Minibinder design against a Bacillota CarD-like/TRCF domain

A leucine on one of the target's β-strands stands out at this site: it pairs its backbone with a binder loop while a binder helix rests against it. The target is a CarD-like/TRCF RNAP-interacting domain-containing protein from Bacillota, possibly a single domain of it, and the binder has 79 residues. All structures described here, and all gains, losses and ties, are computed rather than measured.

Target sequence: MYQVGELVVYGMHGVCRVVSEEERLVDKKRLNYLALEPLSNGNSRFLVPTQNAAAMAKLQPILSKEELEAMITSENVKTGEWIREENQRKQTYRELIGSGDRKKIMRMVHTLYRHKADQSASGRKIHLCDENFLHDAEKLLIGEISIVLHLEPGQARDYIHKKLKEDA

Starting binder: SGEDREIFNEIKDLLKLNLSREEYAEKLQKIVEKFPDKLDVSIKTLVYFFKNGIISEQAVDAMIEMINRANAEIEKRKQ

Backbone model:
């Protein structure tokens, strides 16, 4: 069970702080929740039902510095292949962004940087949907890397570019 | 049933949005009113998302109010 004050990763919302444990009366039943507040948006809160193991399993711990550095420098993040079928690609990227699987998200970002560079070399732009996926995945990584490495968001973006874009 | 699936999908899709409490309340009202003979299904669906989903705080308040109103309407119909 995560404690109040802890940082967790919650899917597409990125790093959140556990701000309280709460009870709600819903249809005459008392339900228990952790309240999460994304660091990126202090006006939003999400309630996670603590009595539901599947819901609680969607929360993941933040990476240690050592885990982050090992993961982002791994050869595994460079093994992504471009998914040519647009609908399959969209579904895959939606699932990855929501999964909280940082290694797969880093691989997705590297693949998107490589594809974008390849298209630019041929005078073409990538599809808008792929730009949006890249932006969303970058935002998740920036949020966590800023915390783990004690960097400003711009510095975290530069770190991501150095590790994932320069080697694309 | 097809209506039951439609109710589920509309509430699911609504909860994916980032809305104010008032916007959630308005859209929930429209969904529930579309299926006036399925108030019990609408309540069950909302309770399902309370038990099994991660929900924005703004949506929580709107959902509780809708459950309470739907229960009150069911009791009224028994008279």
């Amino acid at each position: 069970m995560y404690q109040v004050g802890e940082l967790v990763v919650y899917g597409m919302h990125g790093v959140c702080r556990v701000v309280s444990e709460e009870e709600r009366l819903v249809d005459k039943k008392r339900l228990n929740y952790l309240a999460l507040e994304p660091l990126s948006n202090g006006n939003s809160r999400f309630l996670v039902p603590t009595q539901n193991a599947a819901a609680m399993a969607k929360l993941q711990p933040i990476l240690s510095k050592e885990e982050l550095e090992a993961m982002i420098t791994s050869e595994n993040v460079k093994t992504g292949e471009w998914i040519r079928e647009e609908n399959q690609r969209k579904q895959t990227y939606r699932e990855l962004i929501g999964s909280g699987d940082r290694k797969k998200i880093m691989r997705m970002v590297h693949t998107l940087y490589r594809h974008k560079a390849d298209q630019s070399a041929s005078g073409r732009k990538i599809h808008l949907c792929d730009e949006n996926f890249l932006h969303d995945a970058e935002k998740l990584l920036i949020g966590e890397i800023s915390i783990v490495l004690h960097l400003e968001p711009g510095q975290a973006r530069d770190y991501i570019h150095k590790k994932l874009k320069e080697d694309a | 049933s097809g209506e039951d699936r439609e109710i589920f999908n509309e509430i699911k899709d609504l909860l994916k949005l980032n809305l104010s409490r008032e916007e959630y309340a308005e859209k929930l009202q429209k969904i529930v009113e579309k299926f006036p003979d399925k108030l019990d299904v609408s309540i069950k669906t909302l309770v399902y998302f309370f038990k099994n989903g991660i929900i924005s705080e703004q949506a929580v308040d709107a959902m509780i109010e809708m459950i309470n109103r739907a229960n009150a309407e069911i009791e009224k119909r028994k008279q």

That leucine is target L47. At the start, binder I55 and E57 form backbone hydrogen bonds with target L47 and R45, and binder I54 lies against target Y10, V48 and K58. Binder helices 3 and 4, on either side of the loop, reach target V26 and D27. Each candidate is built from and compared with the incumbent, the best design so far.

1. Once I55V is made, the binder is predicted to grip the target about as tightly as the incumbent does. Both loop residues hydrogen-bond to target L47 through the backbone, so the lost methyl group probably matters little. The incumbent stays.

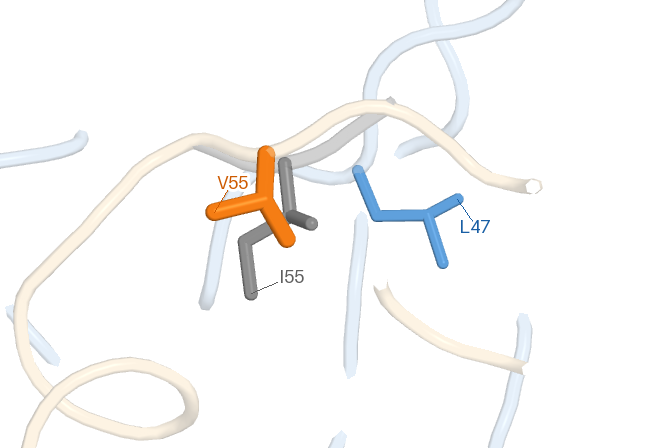
Close-up of I55V by target L47, with the old side chain gray, the new one orange and target residues blue. Throughout, dashed lines are the polar contacts of just the one model drawn; only those that persist from model to model count as bonds in the text.

2. Modelling A59Q+A70L suggests poorer binding. Neither helix 4 alanine has a steady contact with the target, and the candidate cannot be placed reliably. The larger side chains might disturb the binder's own packing, but the contacts offer no explanation. Both alanines stay.

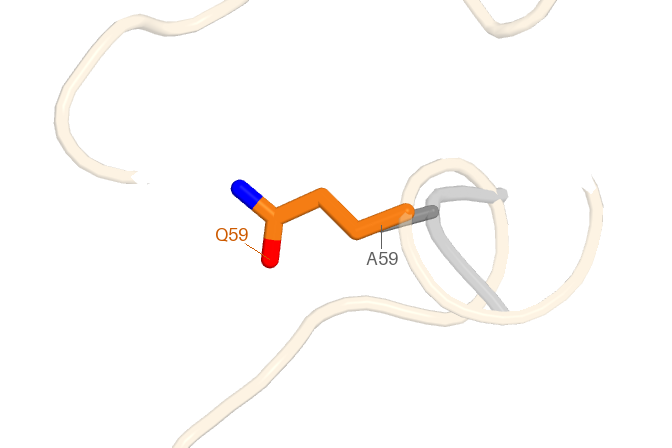
Close-up of A59Q, with no target residue near enough to draw.

3. The A25L+I67S pair enhances predicted affinity. Binder position 25, in helix 2, makes no lasting target contact with either residue. In helix 4, the small, polar S67 gives up the packing of I67 against target D27, and binder N71 loses its hydrogen bond to D27. Meanwhile binder D61 gains a salt bridge with target R24, and binder E57 settles against target L47. Helix 4 may be seating differently, though neither change can be credited alone. This becomes the incumbent.

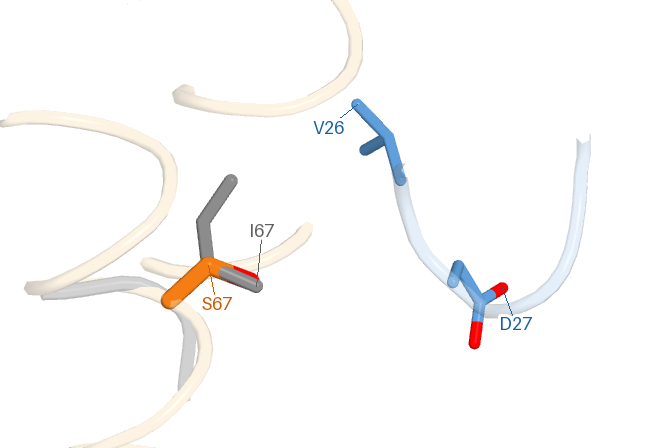
Close-up of I67S beside target V26 and D27.

4. Swapped into the incumbent, I55K+D61S severely impairs modelled binding. No dependable bound structure emerges. Lysine brings a charge to the loop position that pairs with the nonpolar target L47, while serine removes the helix 4 carboxylate that bridges to target R24. Either could be responsible, and both are dropped.

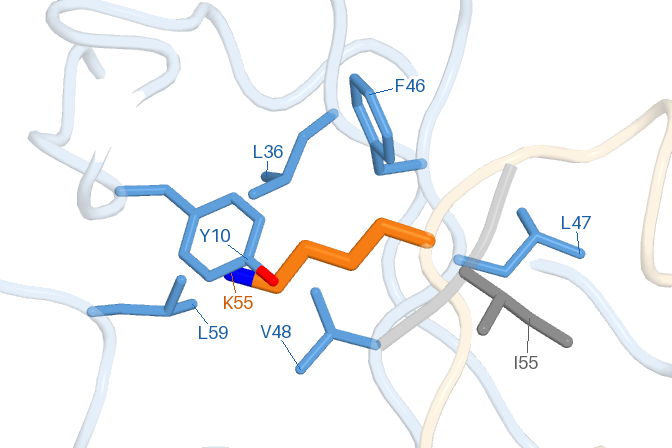
I55K laid onto the incumbent's pose, near target Y10, F46, L47 and V48.

5. Note: E57D+I64M is expected to weaken the complex greatly. In the incumbent, binder E57 forms a salt bridge with target R24, bonds to the R45 backbone and lies against R45 and L47, while binder I64 rests on target R24 and V26. The candidate's placement is too uncertain to read contacts from. The shorter aspartate may fall short of R24, or the flexible methionine may fit poorly. Neither is kept.

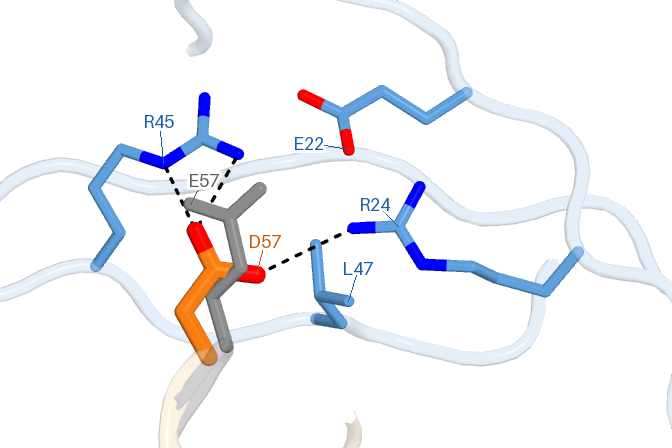
Close-up of E57D among target E22, R24, R45 and L47.

6. With G53E made, the binder is predicted to hold the target far more tightly. The loop glycine only grazes target L47 and P49, whereas glutamate reaches target K58 and forms a salt bridge. The charge pair plausibly helps, and replacing a flexible glycine may also steady the loop. G53E is carried forward.

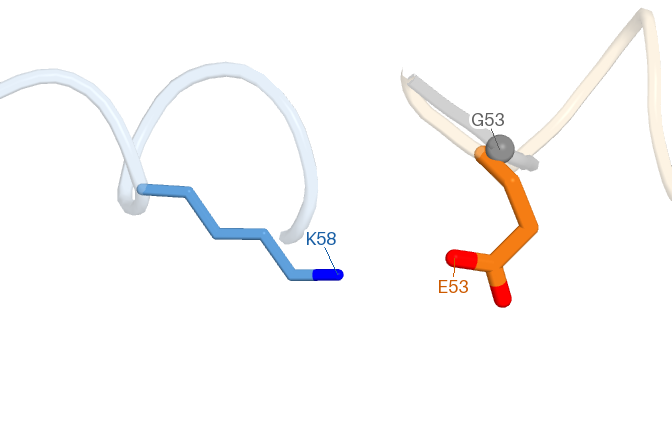
Close-up of G53E with target K58.

7. Modelling E53D+D61L points to much poorer binding. Binder D53 keeps the charge but is a methylene shorter and merely brushes target K58. Binder L61 cannot form the salt bridge to target R24. Binder I64 also leaves target R24 and V26, and binder F50 leaves target L31. New packing by binder V47 on target D27 and binder S56 on target F46 apparently does not compensate. The incumbent stands.

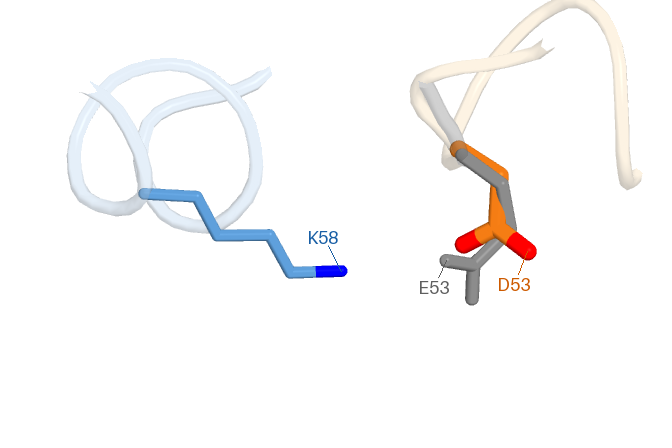
Close-up of E53D with target K58.

8. The E53V+I54A pair is roughly neutral for predicted affinity. Valine loses the salt bridge to target K58, and alanine keeps target Y10 and V48 but no longer reaches A55 or K58. Binder S56 and V60 pick up packing on target F46 and Y33, respectively, which may offset the losses. The salt bridge thus looks dispensable in this setting, and part of the G53E gain may come from simply replacing glycine. The incumbent is retained.

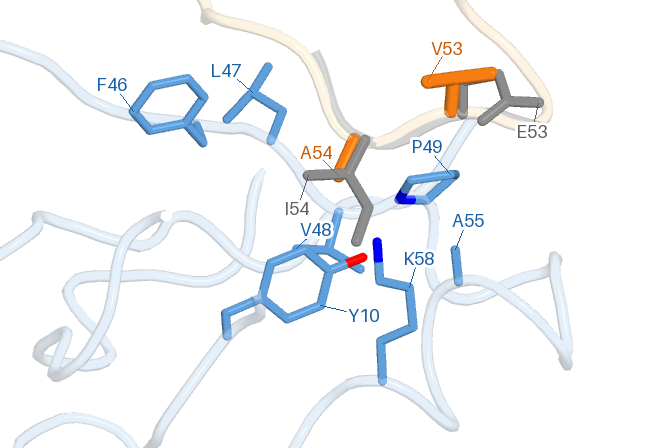
Close-up of E53V+I54A near target Y10, V48, P49, A55 and K58.

9. Introduced into the incumbent, E53D+I54L sharply impairs computed binding. Binder D53 has no stable target contact, and binder L54 keeps only target Y10, losing V48, A55 and K58. Binder K51 gains a backbone hydrogen bond to target N52, and binder S56 meets target F46. Leucine's different branching may suit the patch poorly, but E53D also features in candidate 7, so the cause is unresolved. Both changes are discarded.

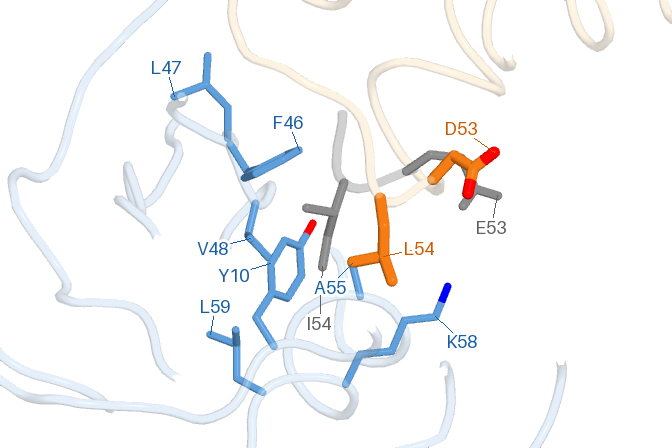
Close-up of E53D+I54L near target Y10, V48, A55 and K58.

10. Note: S56D is expected to leave the complex about as stable as before. Serine and aspartate at this loop position both only skim target R45 and F46. The new charge forms no salt bridge with R45, which may be why it adds nothing. S56 remains.

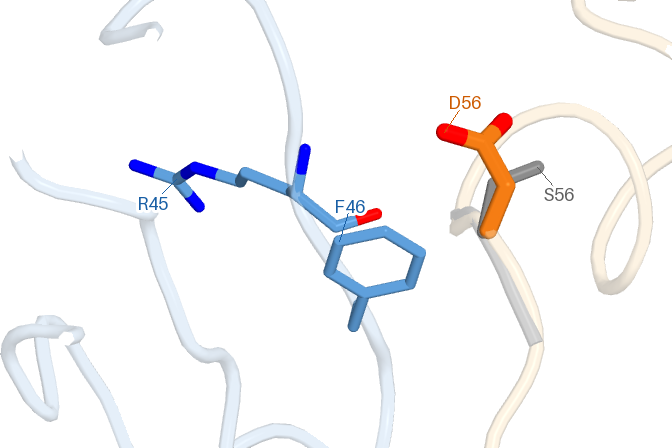
Close-up of S56D beside target R45 and F46.

11. Once I54R+I55W is made, the predicted grip is far looser. The model finds no convincing way to dock the candidate. Arginine puts a positive charge where binder I54 meets target Y10, V48, A55 and the positive K58, and tryptophan adds bulk at the backbone pairing with target L47. Repulsion or crowding could each be the cause. The incumbent stays.

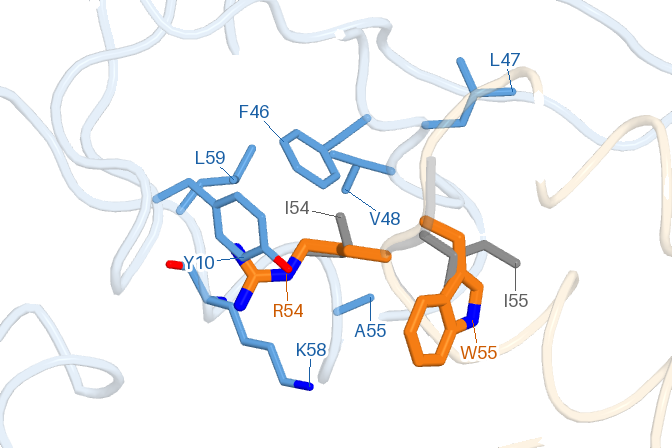
I54R+I55W overlaid on the incumbent's pose, near target Y10, F46, L47, V48 and K58.

12. Modelling E57I+D61G suggests weaker binding. Binder I57 preserves the backbone bond to target R45 and the packing on R45 and L47, and removes a like charge near target E22. However, neither new helix 4 residue can pair with target R24, and glycine may loosen the helix. Binder F50, V60 and I64 lose some packing, while binder V47 and K51 gain some at target D27. Leaving R24 without an acidic partner is a plausible cost. The pair is dropped.

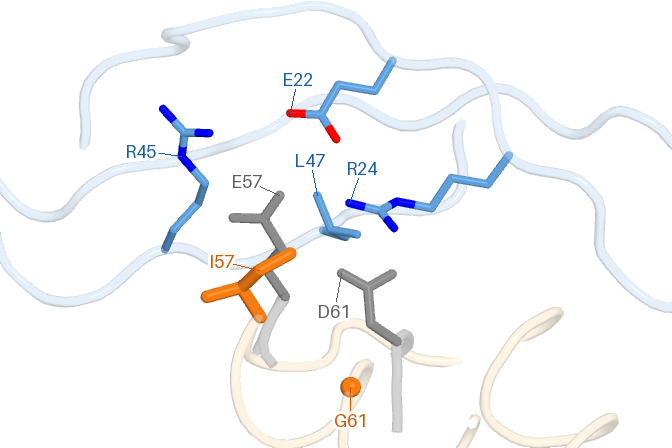
Close-up of E57I+D61G near target E22, R24, R45 and L47.

13. The K51Q substitution is neutral with respect to predicted affinity. Both residues lean on target L31 from helix 3, so the positive charge seems to contribute little. K51 stays.

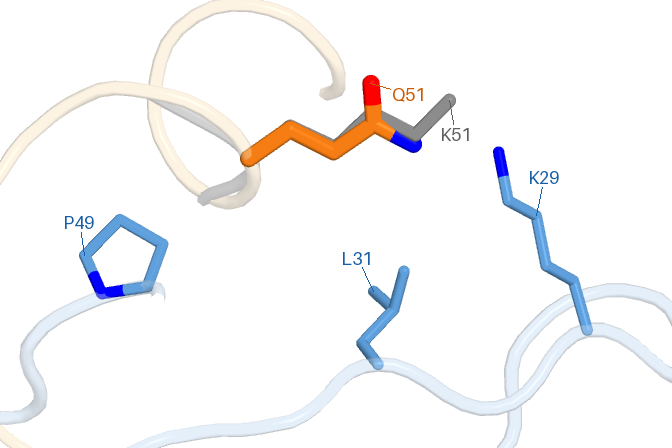
Close-up of K51Q near target K29, L31 and P49.

14. Swapped into the incumbent, F50L+S56R boosts modelled binding. In helix 3, L50 lets go of target L31 but keeps the packing on V26 and the backbone hydrogen bond to Y33. Binder V47 now rests on target V26 and D27, perhaps because the smaller leucine lets the helix approach. In the loop, the long R56 lies against target F46, which serine hardly reached. The pair is carried forward, with the share of each change unknown.

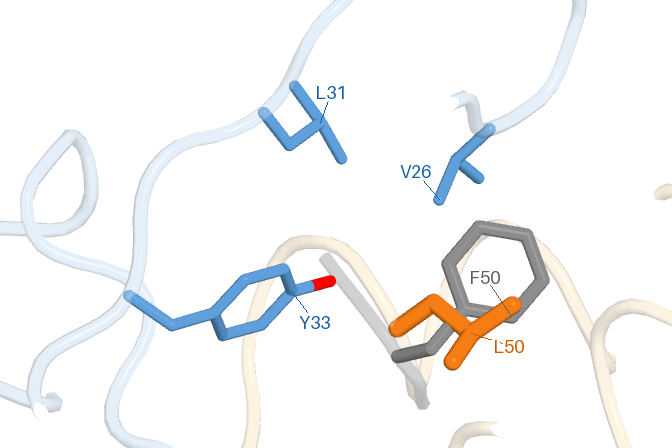
Close-up of F50L beside target V26, L31 and Y33.

15. Note: I54T is expected to weaken the complex. Threonine still touches target Y10, F46 and V48 but loses A55 and K58. Binder E53 also loses its salt bridge, and binder V47 its packing on target V26 and D27. Since alanine is tolerated in candidate 8, albeit alongside E53V, a hydroxyl in this largely nonpolar patch may matter more than the smaller size. I54 is retained.

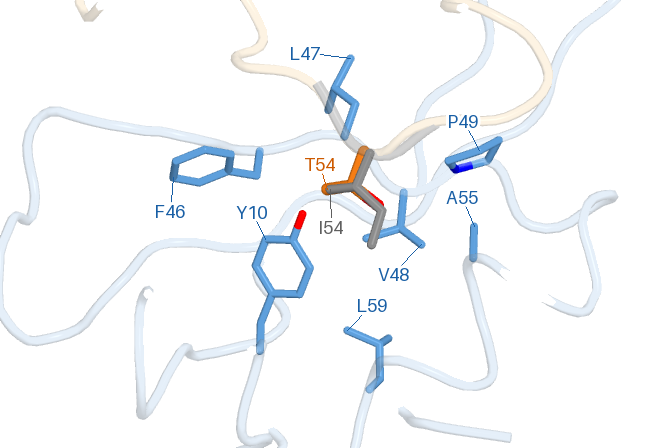
Close-up of I54T among target Y10, F46, V48 and A55.

16. With N52D+I54Y made, the binder is predicted to hold on much more loosely. Binder D52, in helix 3, loses the hydrogen bond that asparagine makes to target N52. Binder Y54 packs against and hydrogen-bonds to target H13 but leaves A55 and K58. Binder K51 gains a backbone bond to target N52, while binder V47 comes away from target V26 and D27. The large ring may shift the binder, or the aspartate may be at fault. Neither is adopted.

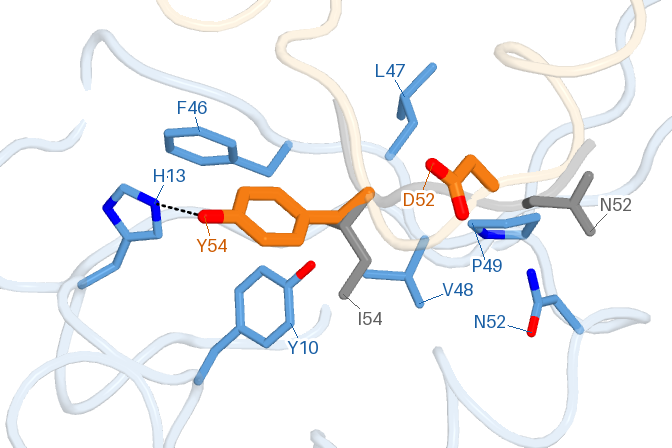
Close-up of N52D+I54Y near target Y10, H13, F46, V48 and N52.

17. Modelling K51D+I64V suggests essentially unchanged binding. Binder D51 removes a like charge near target K29, touches L31 and hydrogen-bonds to Q51, which K51 engages through a backbone bond. The shorter V64 keeps target V26 but loses R24. Binder I43 and N71 gain contacts with target D27, while binder V47 loses target V26. The trades appear to balance, and the incumbent stands.

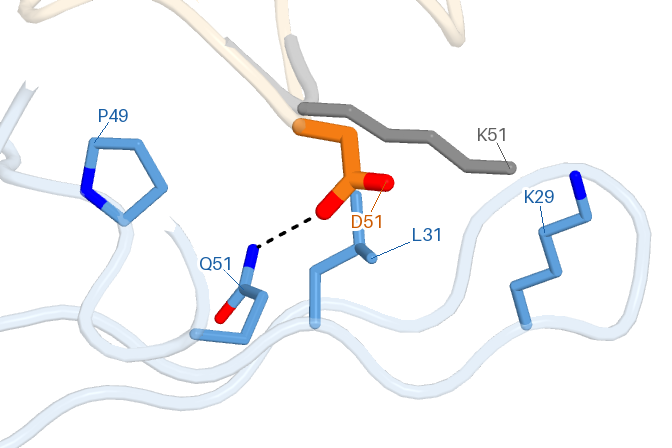
Close-up of K51D near target K29, L31, P49 and Q51.

18. The R56E substitution has little effect on predicted affinity. Glutamate lies against target F46 as arginine does, suggesting that this contact uses the side chain's carbon stem and is indifferent to charge. R56 stays.

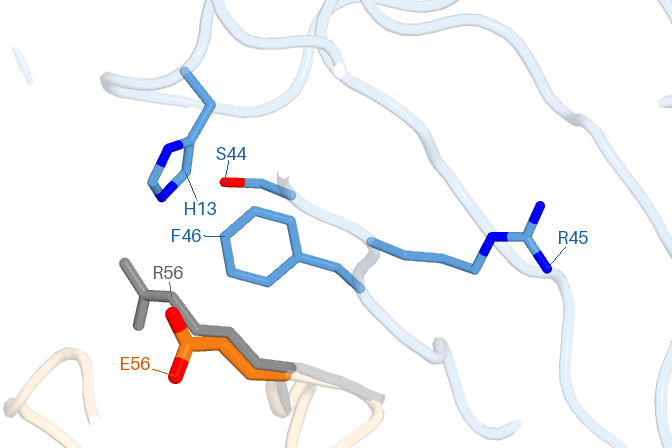
Close-up of R56E near target H13, S44, R45 and F46.

The best design overall is candidate 14, which carries A25L+F50L+G53E+S56R+I67S. It is predicted to bind far better than the starting design, and its interface is modelled with confidence.

Final binder: SGEDREIFNEIKDLLKLNLSREEYLEKLQKIVEKFPDKLDVSIKTLVYFLKNEIIREQAVDAMIEMSNRANAEIEKRKQ

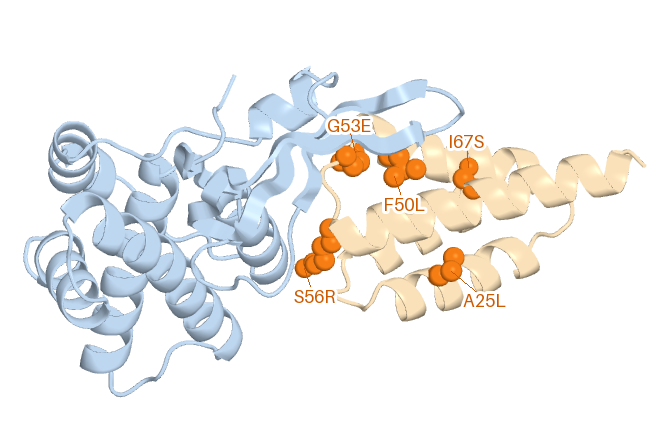
The final complex, with the target pale blue, the binder pale orange and side chains that differ from the start as orange spheres.

The predictions favor a binder that pairs its backbone with the target strand, through binder 55 to target L47 and binder 57 to target R45. Isoleucine or valine suits position 55. Position 54 favors a compact nonpolar side chain, with isoleucine covering target Y10, F46, V48, A55 and K58. Glutamate at 53, facing target K58, gives the clearest gain from a single change, although valine holds level when paired with A54.

Around that loop, the models favor acidic E57 and D61 facing target R24, nonpolar V47, L50, V60 and I64 over target V26 and L47, and binder N52 hydrogen-bonded to target N52. Positions 51 and 56 tolerate either charge.

The clearest change to avoid is threonine at 54. The models also disfavor aspartate at 52, 53 or 57, leucine, arginine or tyrosine at 54, lysine or tryptophan at 55, loss of the acid at 61, methionine at 64, and A59Q+A70L. Those warnings all come from paired changes, so each is less certain on its own.